Scientist: The target is a Trm112 family protein from a Xanthomonadales bacterium: MDRRLLEILCCPATRVALRPVDREGLDRLNQQIRQGDVRRIDGAVQVDDLQEALITVDAQRIYRIDDGIPVLLADEGIAGSQFPEFR

The starting antibody Fv, numbered sequentially along each chain, is: VH: QVQLVQSGGGLVQPGGSLRVSCAASGFTLRYAVMDWVRQAPGKGFEWVGRSSSKVYSETTEYAASVRGRFTISRHTSEDLLYLELNTVKTEDTAVYFCARVNLEIEDGSLYADALNIWGQGTMVTVSS VL: DIQMTQSPSSVSASVGDRVIITCRASQGISDYVAWYQQKPGRAPRLLIYDASNLQSGVPSRFSGRGSGTEFTLTINSLQPEDFATYYCQQDSSSPYTFGGGTKVEIK

The two are predicted to dock like this:
Amino acid sequence: MDRRLLEILCCPATRVALRPVDREGLDRLNQQIRQGDVRRIDGAVQVDDLQEALITVDAQRIYRIDDGIPVLLADEGIAGSQFPEFR
Amino acid sequence: QVQLVQSGGGLVQPGGSLRVSCAASGFTLRYAVMDWVRQAPGKGFEWVGRSSSKVYSETTEYAASVRGRFTISRHTSEDLLYLELNTVKTEDTAVYFCARVNLEIEDGSLYADALNIWGQGTMVTVSS
Amino acid sequence: DIQMTQSPSSVSASVGDRVIITCRASQGISDYVAWYQQKPGRAPRLLIYDASNLQSGVPSRFSGRGSGTEFTLTINSLQPEDFATYYCQQDSSSPYTFGGGTKVEIK
């Protein structure tokens, strides 16, 4: 086993596998963020553009990556229901 | 700008204790994986320990030479990383560096990589 | 523990020379080697990660190769700012050990 492995990335709430949001999806996500229309699950408004993001394979939850670091906290996720085009 | 600014250090007697601090800016320490590395005067480097983020599987690893004597801790609301040196010996005399471990995401997994951001170093001298 | 044996311990060279530095691991470590440059009184700077990948902002005259147990750092056409001490580190498994260093000096 690779000793450099820190974590197998999965949704902290549901344990569903995660995949990267591609550039087109990220651009669309950031467009909605700039409009002020995106809330995290904890109710906070997402104000900053995302550099990178992960999405559950069932498209239910989105998690940001900050400076190469995935933020896998259930409350800080973005509900995928706001982005039906990711399905 | 991403940087690590260190403070603390100085002279300590054998058997004593000392704390070295590392302040992160330009990134959130809470999510980072961080190393402590030391360099004795005129010598090469010795890895001291690794602190992984609580966001994942929190672990703290220590080199055998310091295990049980040194403690790595975080004050994440202040973006501070600490190295507490206890029961120090003269062979602990070194410049201590904090460094950020680069993280790579590949095929749904997170991997640790090389040390891409280093603090400026803090001298600790253990002498009677 | 994985030992990293670095050679030579020092080399005298002139600007424009090609310098080759070798690290050998005591066991197979895939390509999990990093190379650092350190100038006196300064923190190290990452040059190469995963044996052969050039870190952002590092000049292309630096290159790395190797896999398994033998790894090299090459400096093509040495520049005045390249006179420093160079270290390898394995990041395969803890403790993440360093080589003993190679001091590159002006001839």

Colleague: Every structure and binding outcome here comes from computation, not measurement.

Scientist: What happens with heavy-chain A32R and D113N together?

Colleague: Predicted affinity is lower. Ala32 in CDR-H1 only grazes the target's Ile69, while Asp113 in CDR-H3 forms a salt bridge with the target's Arg4. The variant has no reliable pose. Added bulk or lost charge could be responsible, but the two can't be separated.

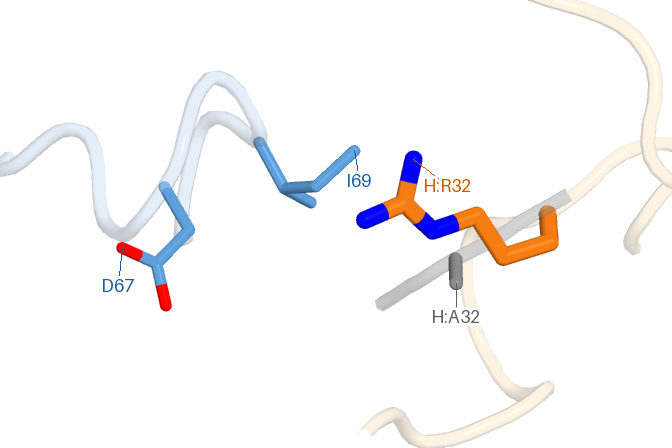
Heavy-chain A32R near target Asp67 and Ile69, with the old side chain gray, the new one orange and target residues blue. In every panel, a dashed line is a polar contact in that particular model; the text goes by what most predictions agree on, which may be fewer bonds.

Scientist: And heavy-chain E104I, in CDR-H3?

Colleague: It comes out ahead in the prediction and becomes the incumbent. Glu104 only brushes the target's Arg4, and Ile104 makes no consistent contact with the target, so the contacts don't explain the gain.

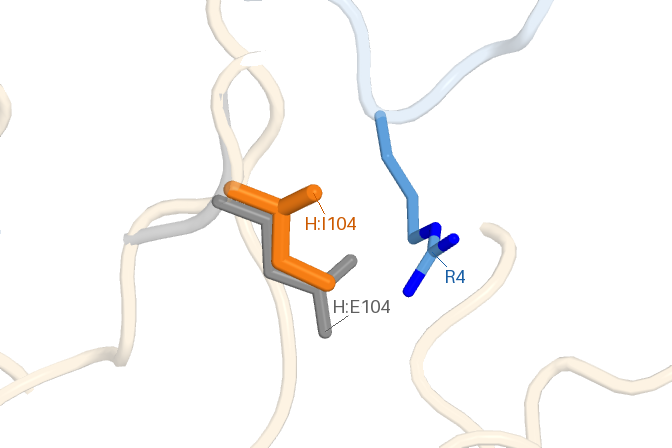
Heavy-chain E104I with target Arg4.

Scientist: What does heavy-chain Y31F do in CDR-H1?

Colleague: Predicted affinity is higher, so it joins the incumbent. Tyr31 lies against the target's Ile69, Val71 and Leu73; Phe31 keeps these and adds Leu72. This stretch is hydrophobic, which probably suits an aromatic ring without a polar hydroxyl.

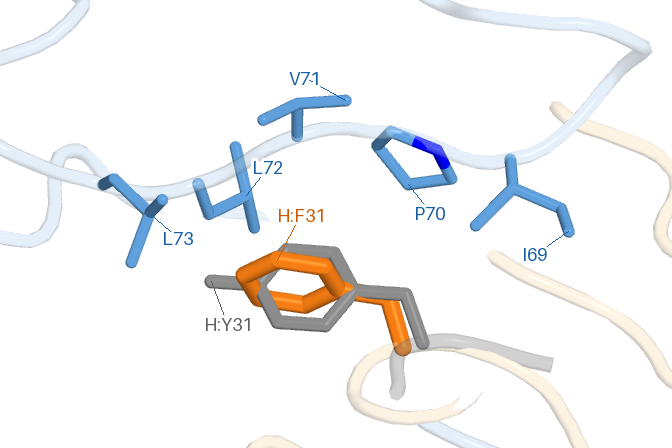
Heavy-chain Y31F with target Ile69, Pro70, Val71, Leu72 and Leu73.

Scientist: How about light-chain S92T, in CDR-L3?

Colleague: It is predicted to be tolerated, with essentially no change, and the incumbent stays. Ser92 skims the target's Arg3 and Arg4, and Thr92 skims Met1 and Arg4. Contacts appear elsewhere, including a salt bridge from heavy-chain Glu106 to the target's Arg3, without a net benefit.

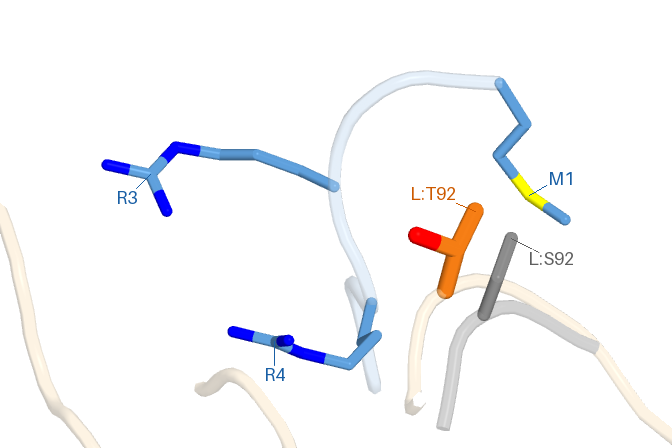
Light-chain S92T with target Met1, Arg3 and Arg4.

Scientist: What about heavy-chain I105D, in CDR-H3?

Colleague: Predicted affinity is far lower. Ile105 nestles against the target's Leu9, Ile65 and Pro70, and with aspartate there is no dependable pose. A charged group would give up water on this nonpolar patch and get little back, which likely explains the drop.

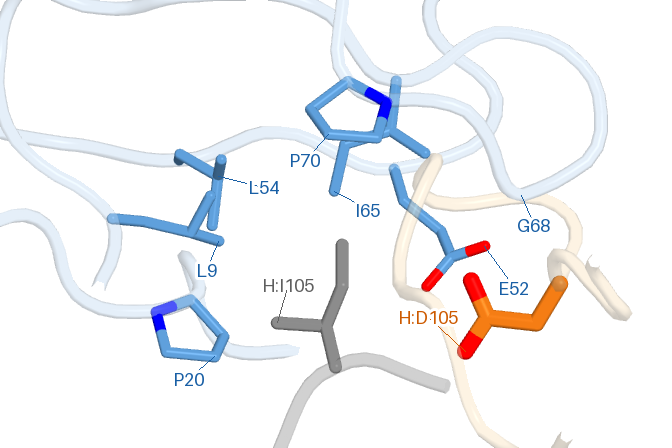
Heavy-chain I105D laid onto the earlier pose, with target residues including Leu9, Ile65 and Pro70.

Scientist: Suppose heavy-chain F27Y is paired with light-chain Y32D?

Colleague: The pair comes out far behind in the prediction. In the incumbent, heavy-chain Phe27 in CDR-H1 rests on the target's Ile69, and light-chain Tyr32 in CDR-L1 on its Arg4. Aspartate might seem a natural partner for arginine, but the variant's pose is too uncertain to show any pairing, and either substitution could be at fault.

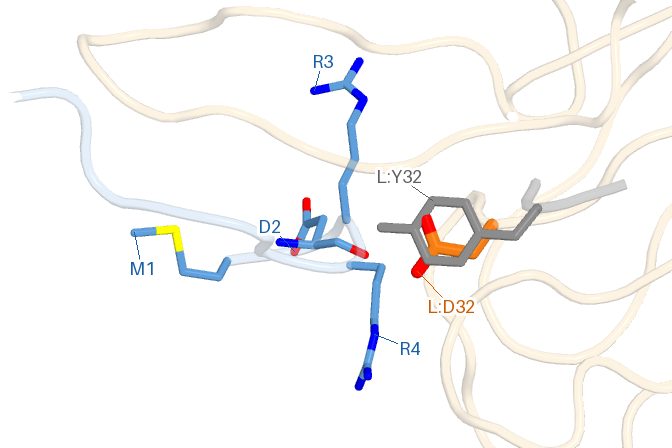
Light-chain Y32D with target Met1, Asp2, Arg3 and Arg4.

Scientist: And heavy-chain V55Q with light-chain S92T?

Colleague: That is predicted to be advantageous, and both enter the incumbent. Heavy-chain Val55 in CDR-H2 has no stable target contact, whereas the longer, polar Gln55 just reaches the target's Glu7 and Leu72. Light-chain Thr92 grazes the target's Arg3 and Arg4, as serine does. Since S92T alone changes little, the glutamine probably matters, though its contacts are faint.

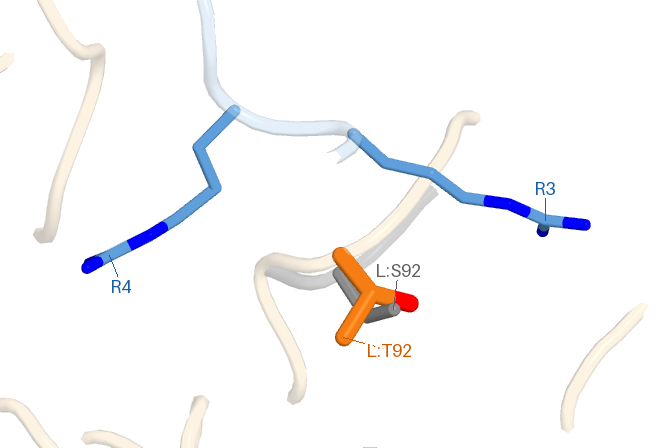
Light-chain S92T with target Arg3 and Arg4.

Scientist: How do heavy-chain R30D and R100W fare?

Colleague: They are predicted to be very damaging. Arg100 in CDR-H3 forms a salt bridge with the target's Asp67 and leans on its Ile69. Trp100 touches both but can't pair charges, and heavy-chain Leu103 loses Ile69. In CDR-H1, Arg30's faint contact with the target's Leu73 disappears too. The lost bridge is a plausible cause, but isn't isolated.

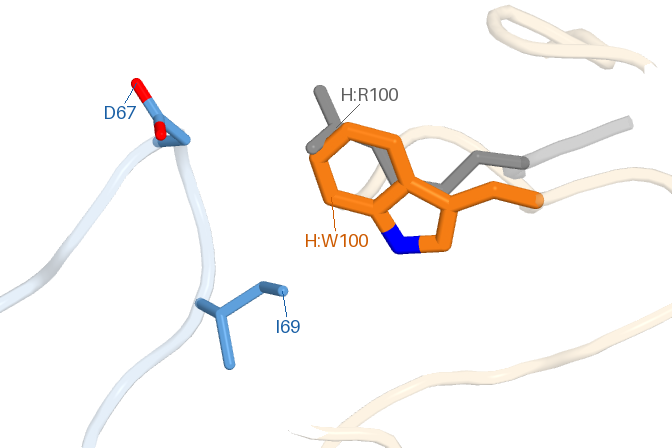
Heavy-chain R100W with target Asp67 and Ile69.

Scientist: What of heavy-chain R30G with S57D?

Colleague: Predicted affinity is much lower. Arg30 brushes the target's Leu73, and Ser57 in CDR-H2 its Leu6 and Glu7; neither replacement holds a contact. Asp57 may be repelled by Glu7, or glycine may loosen CDR-H1, but such faint contacts hardly account for a drop this large.

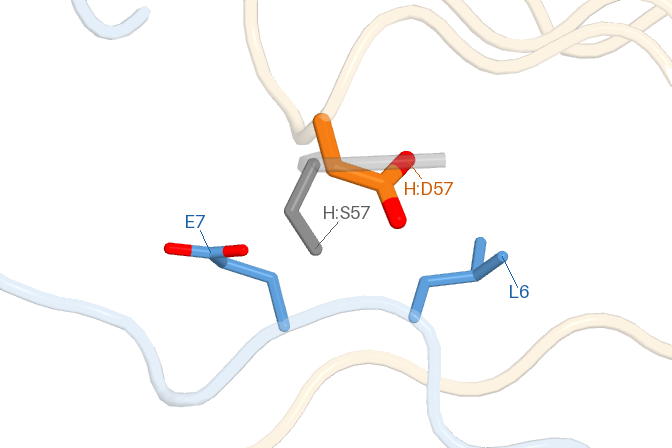
Heavy-chain S57D with target Leu6 and Glu7.

Scientist: And heavy-chain R30V with D113Y?

Colleague: This variant falls far behind in the prediction. Tyr113 lies against the target's Arg4 in place of Asp113's salt bridge, and Val30 loses the touch on its Leu73. Heavy-chain Gln55 gains a hydrogen bond to the target's Leu72 backbone, and Ile105 reaches its Leu54, without compensating. Both variants that remove Asp113 lose ground, but so do all that replace Arg30, so the cause stays open.

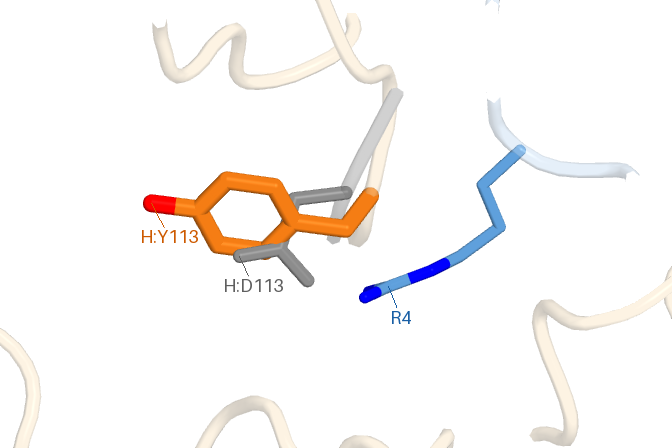
Heavy-chain D113Y with target Arg4.

Scientist: What does heavy-chain I105N give?

Colleague: Far lower predicted affinity. Ile105's fit against the target's Leu9, Ile65 and Pro70 gives way to an uncertain pose. Asparagine is neutral and fairly close in size, so aspartate's charge is probably not the whole problem; the patch seems to need a nonpolar partner.

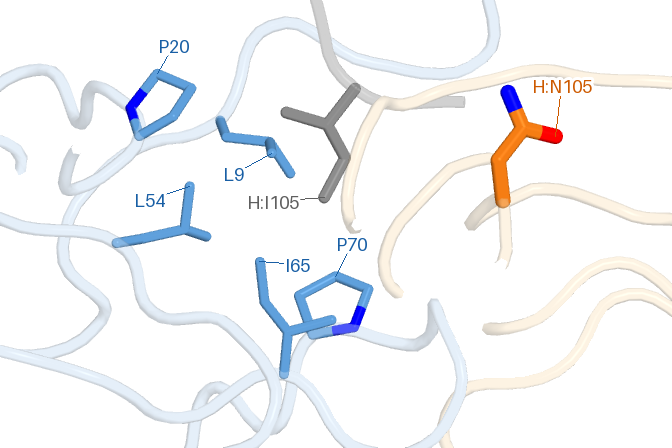
Heavy-chain I105N laid onto the earlier pose, with target Leu9, Pro20, Leu54, Ile65 and Pro70.

Scientist: How about heavy-chain A114G with light-chain Y32Q?

Colleague: Predicted affinity is higher, and both are carried forward. Light-chain Tyr32 hydrogen-bonds to the target's Asp2 and lies against Asp2 and Arg4. Gln32 instead lies along Arg3 and Arg4 and hydrogen-bonds to the Arg4 backbone. Light-chain Ser30 and Thr92 pick up the target's Arg3 and Met1, while heavy-chain Ala112 lets go of its Arg4 and Leu6. Heavy-chain position 114 makes no steady target contact either way, but glycine could alter CDR-H3's shape, so neither substitution gets sole credit.

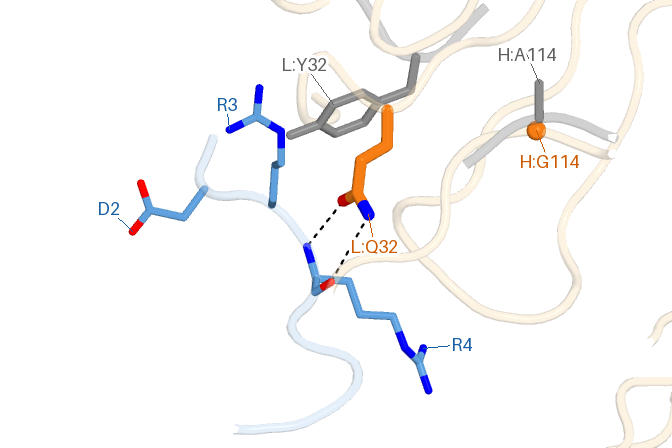
Light-chain Y32Q and heavy-chain A114G with target Asp2, Arg3 and Arg4.

Scientist: What happens with light-chain G28L and D50P?

Colleague: Together they are predicted to be severely damaging. Asp50 in CDR-L2 forms a salt bridge with the target's Arg3, whereas Pro50 merely sits against Met1, Asp2 and Arg3. Leu28 in CDR-L1 loses glycine's slight contact with the target's Met1. Heavy-chain Glu106's bridge to Arg3 and light-chain Gln32's backbone bond also vanish. Leaving Arg3 without acidic partners may be costly, though either substitution could also distort its loop.

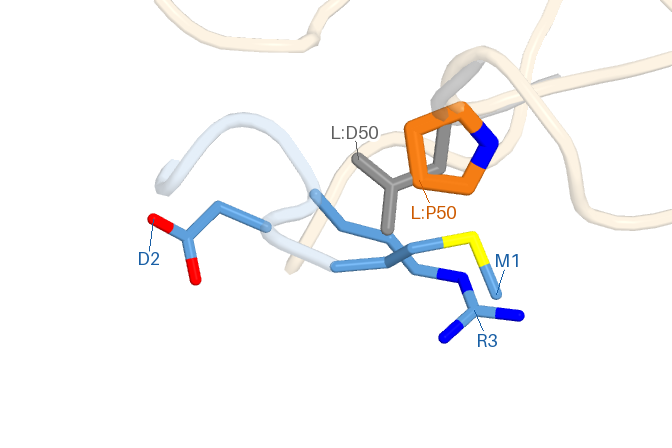
Light-chain D50P with target Met1, Asp2 and Arg3, the old binder laid onto the new pose.

Scientist: And heavy-chain Y56S with E106M?

Colleague: The prediction puts them far behind. Tyr56 in CDR-H2 rests against the target's Glu7, and Glu106 in CDR-H3 pairs with its Arg3. The variant gives up both a broad ring and a complementary charge, and has no trustworthy pose, so either loss may matter.

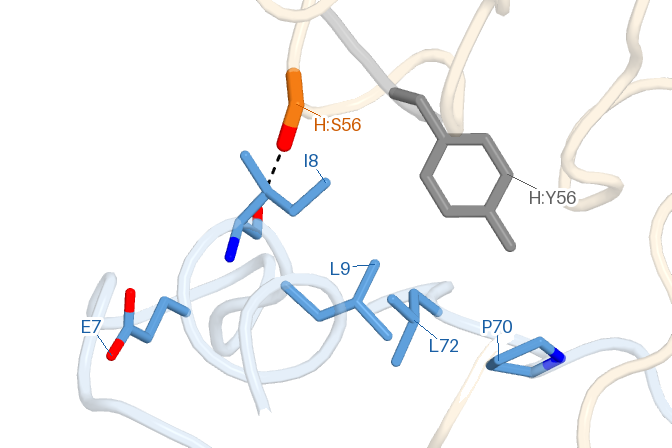
Heavy-chain Y56S with target Glu7, Ile8, Leu9, Pro70 and Leu72.

Scientist: What about heavy-chain D107S and Y111L, both in CDR-H3?

Colleague: Predicted affinity is much lower. Tyr111 spans the target's Arg3, Arg4 and Leu5, while the smaller Leu111 misses Leu5. Ser107 loses Asp107's light contact with the target's Leu18, Arg19 and Pro20. The pose shifts: heavy-chain Ser109 and Leu110 find new backbone bonds to the target, but Tyr56 and Ser57 lose its Glu7. The original residues may help hold the loop in register.

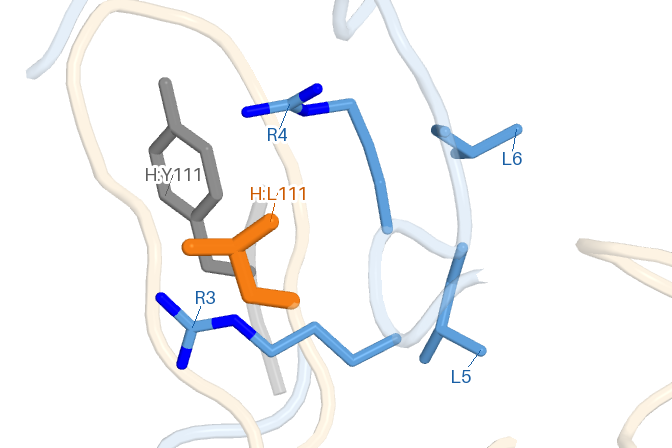
Heavy-chain Y111L with target Arg3, Arg4, Leu5 and Leu6.

Scientist: How does heavy-chain I105A do?

Colleague: It is predicted to be highly damaging. Alanine is nonpolar but probably too short to replace isoleucine against the target's Leu9, Ile65 and Pro70, and no convincing pose emerges. Taken with aspartate and asparagine, this suggests the site needs both hydrophobicity and bulk.

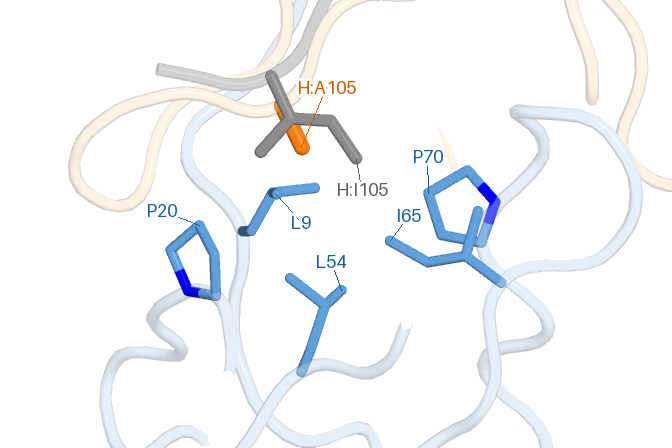
Heavy-chain I105A laid onto the earlier pose, with target Leu9, Pro20, Leu54, Ile65 and Pro70.

Scientist: Which design is best overall?

Colleague: The incumbent with heavy-chain Y31F, V55Q, E104I and A114G and light-chain Y32Q and S92T. It comes out far ahead of the start in the prediction, with a confidently modelled interface: VH: QVQLVQSGGGLVQPGGSLRVSCAASGFTLRFAVMDWVRQAPGKGFEWVGRSSSKQYSETTEYAASVRGRFTISRHTSEDLLYLELNTVKTEDTAVYFCARVNLIIEDGSLYADGLNIWGQGTMVTVSS VL: DIQMTQSPSSVSASVGDRVIITCRASQGISDQVAWYQQKPGRAPRLLIYDASNLQSGVPSRFSGRGSGTEFTLTINSLQPEDFATYYCQQDTSSPYTFGGGTKVEIK

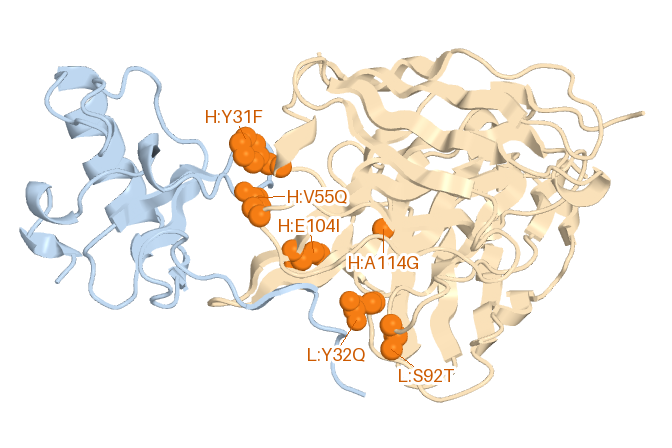
The final complex, with the target pale blue, the binder pale orange and side chains that differ from the start as orange spheres.

Scientist: So what does this target want from a binder?

Colleague: The predictions favor hydrophobic cover for its nonpolar surfaces. In the heavy chain, that means bulky Ile105 against the target's Leu9, Ile65 and Pro70, Phe31 against Val71 and Leu73, and Leu103 against Ile69. The favored model also pairs heavy-chain Gly108 and Leu110, backbone to backbone, with the target's Leu6, Glu7 and Leu9. Glutamines at heavy-chain 55 and light-chain 32 bond to exposed target backbone, and heavy-chain Tyr56, Ser57 and Tyr111 engage the target's Glu7 and N-terminal stretch.

Charges are matched too: heavy-chain Arg100 with the target's Asp67, heavy-chain Glu106 and light-chain Asp50 with Arg3, and heavy-chain Glu61 with Arg4. The clearest thing to avoid is a small or polar residue at heavy-chain 105. The predictions also disfavor variants that remove salt bridges, shrink heavy-chain Tyr56 or Tyr111, or replace heavy-chain Arg30, though that evidence comes only from paired substitutions.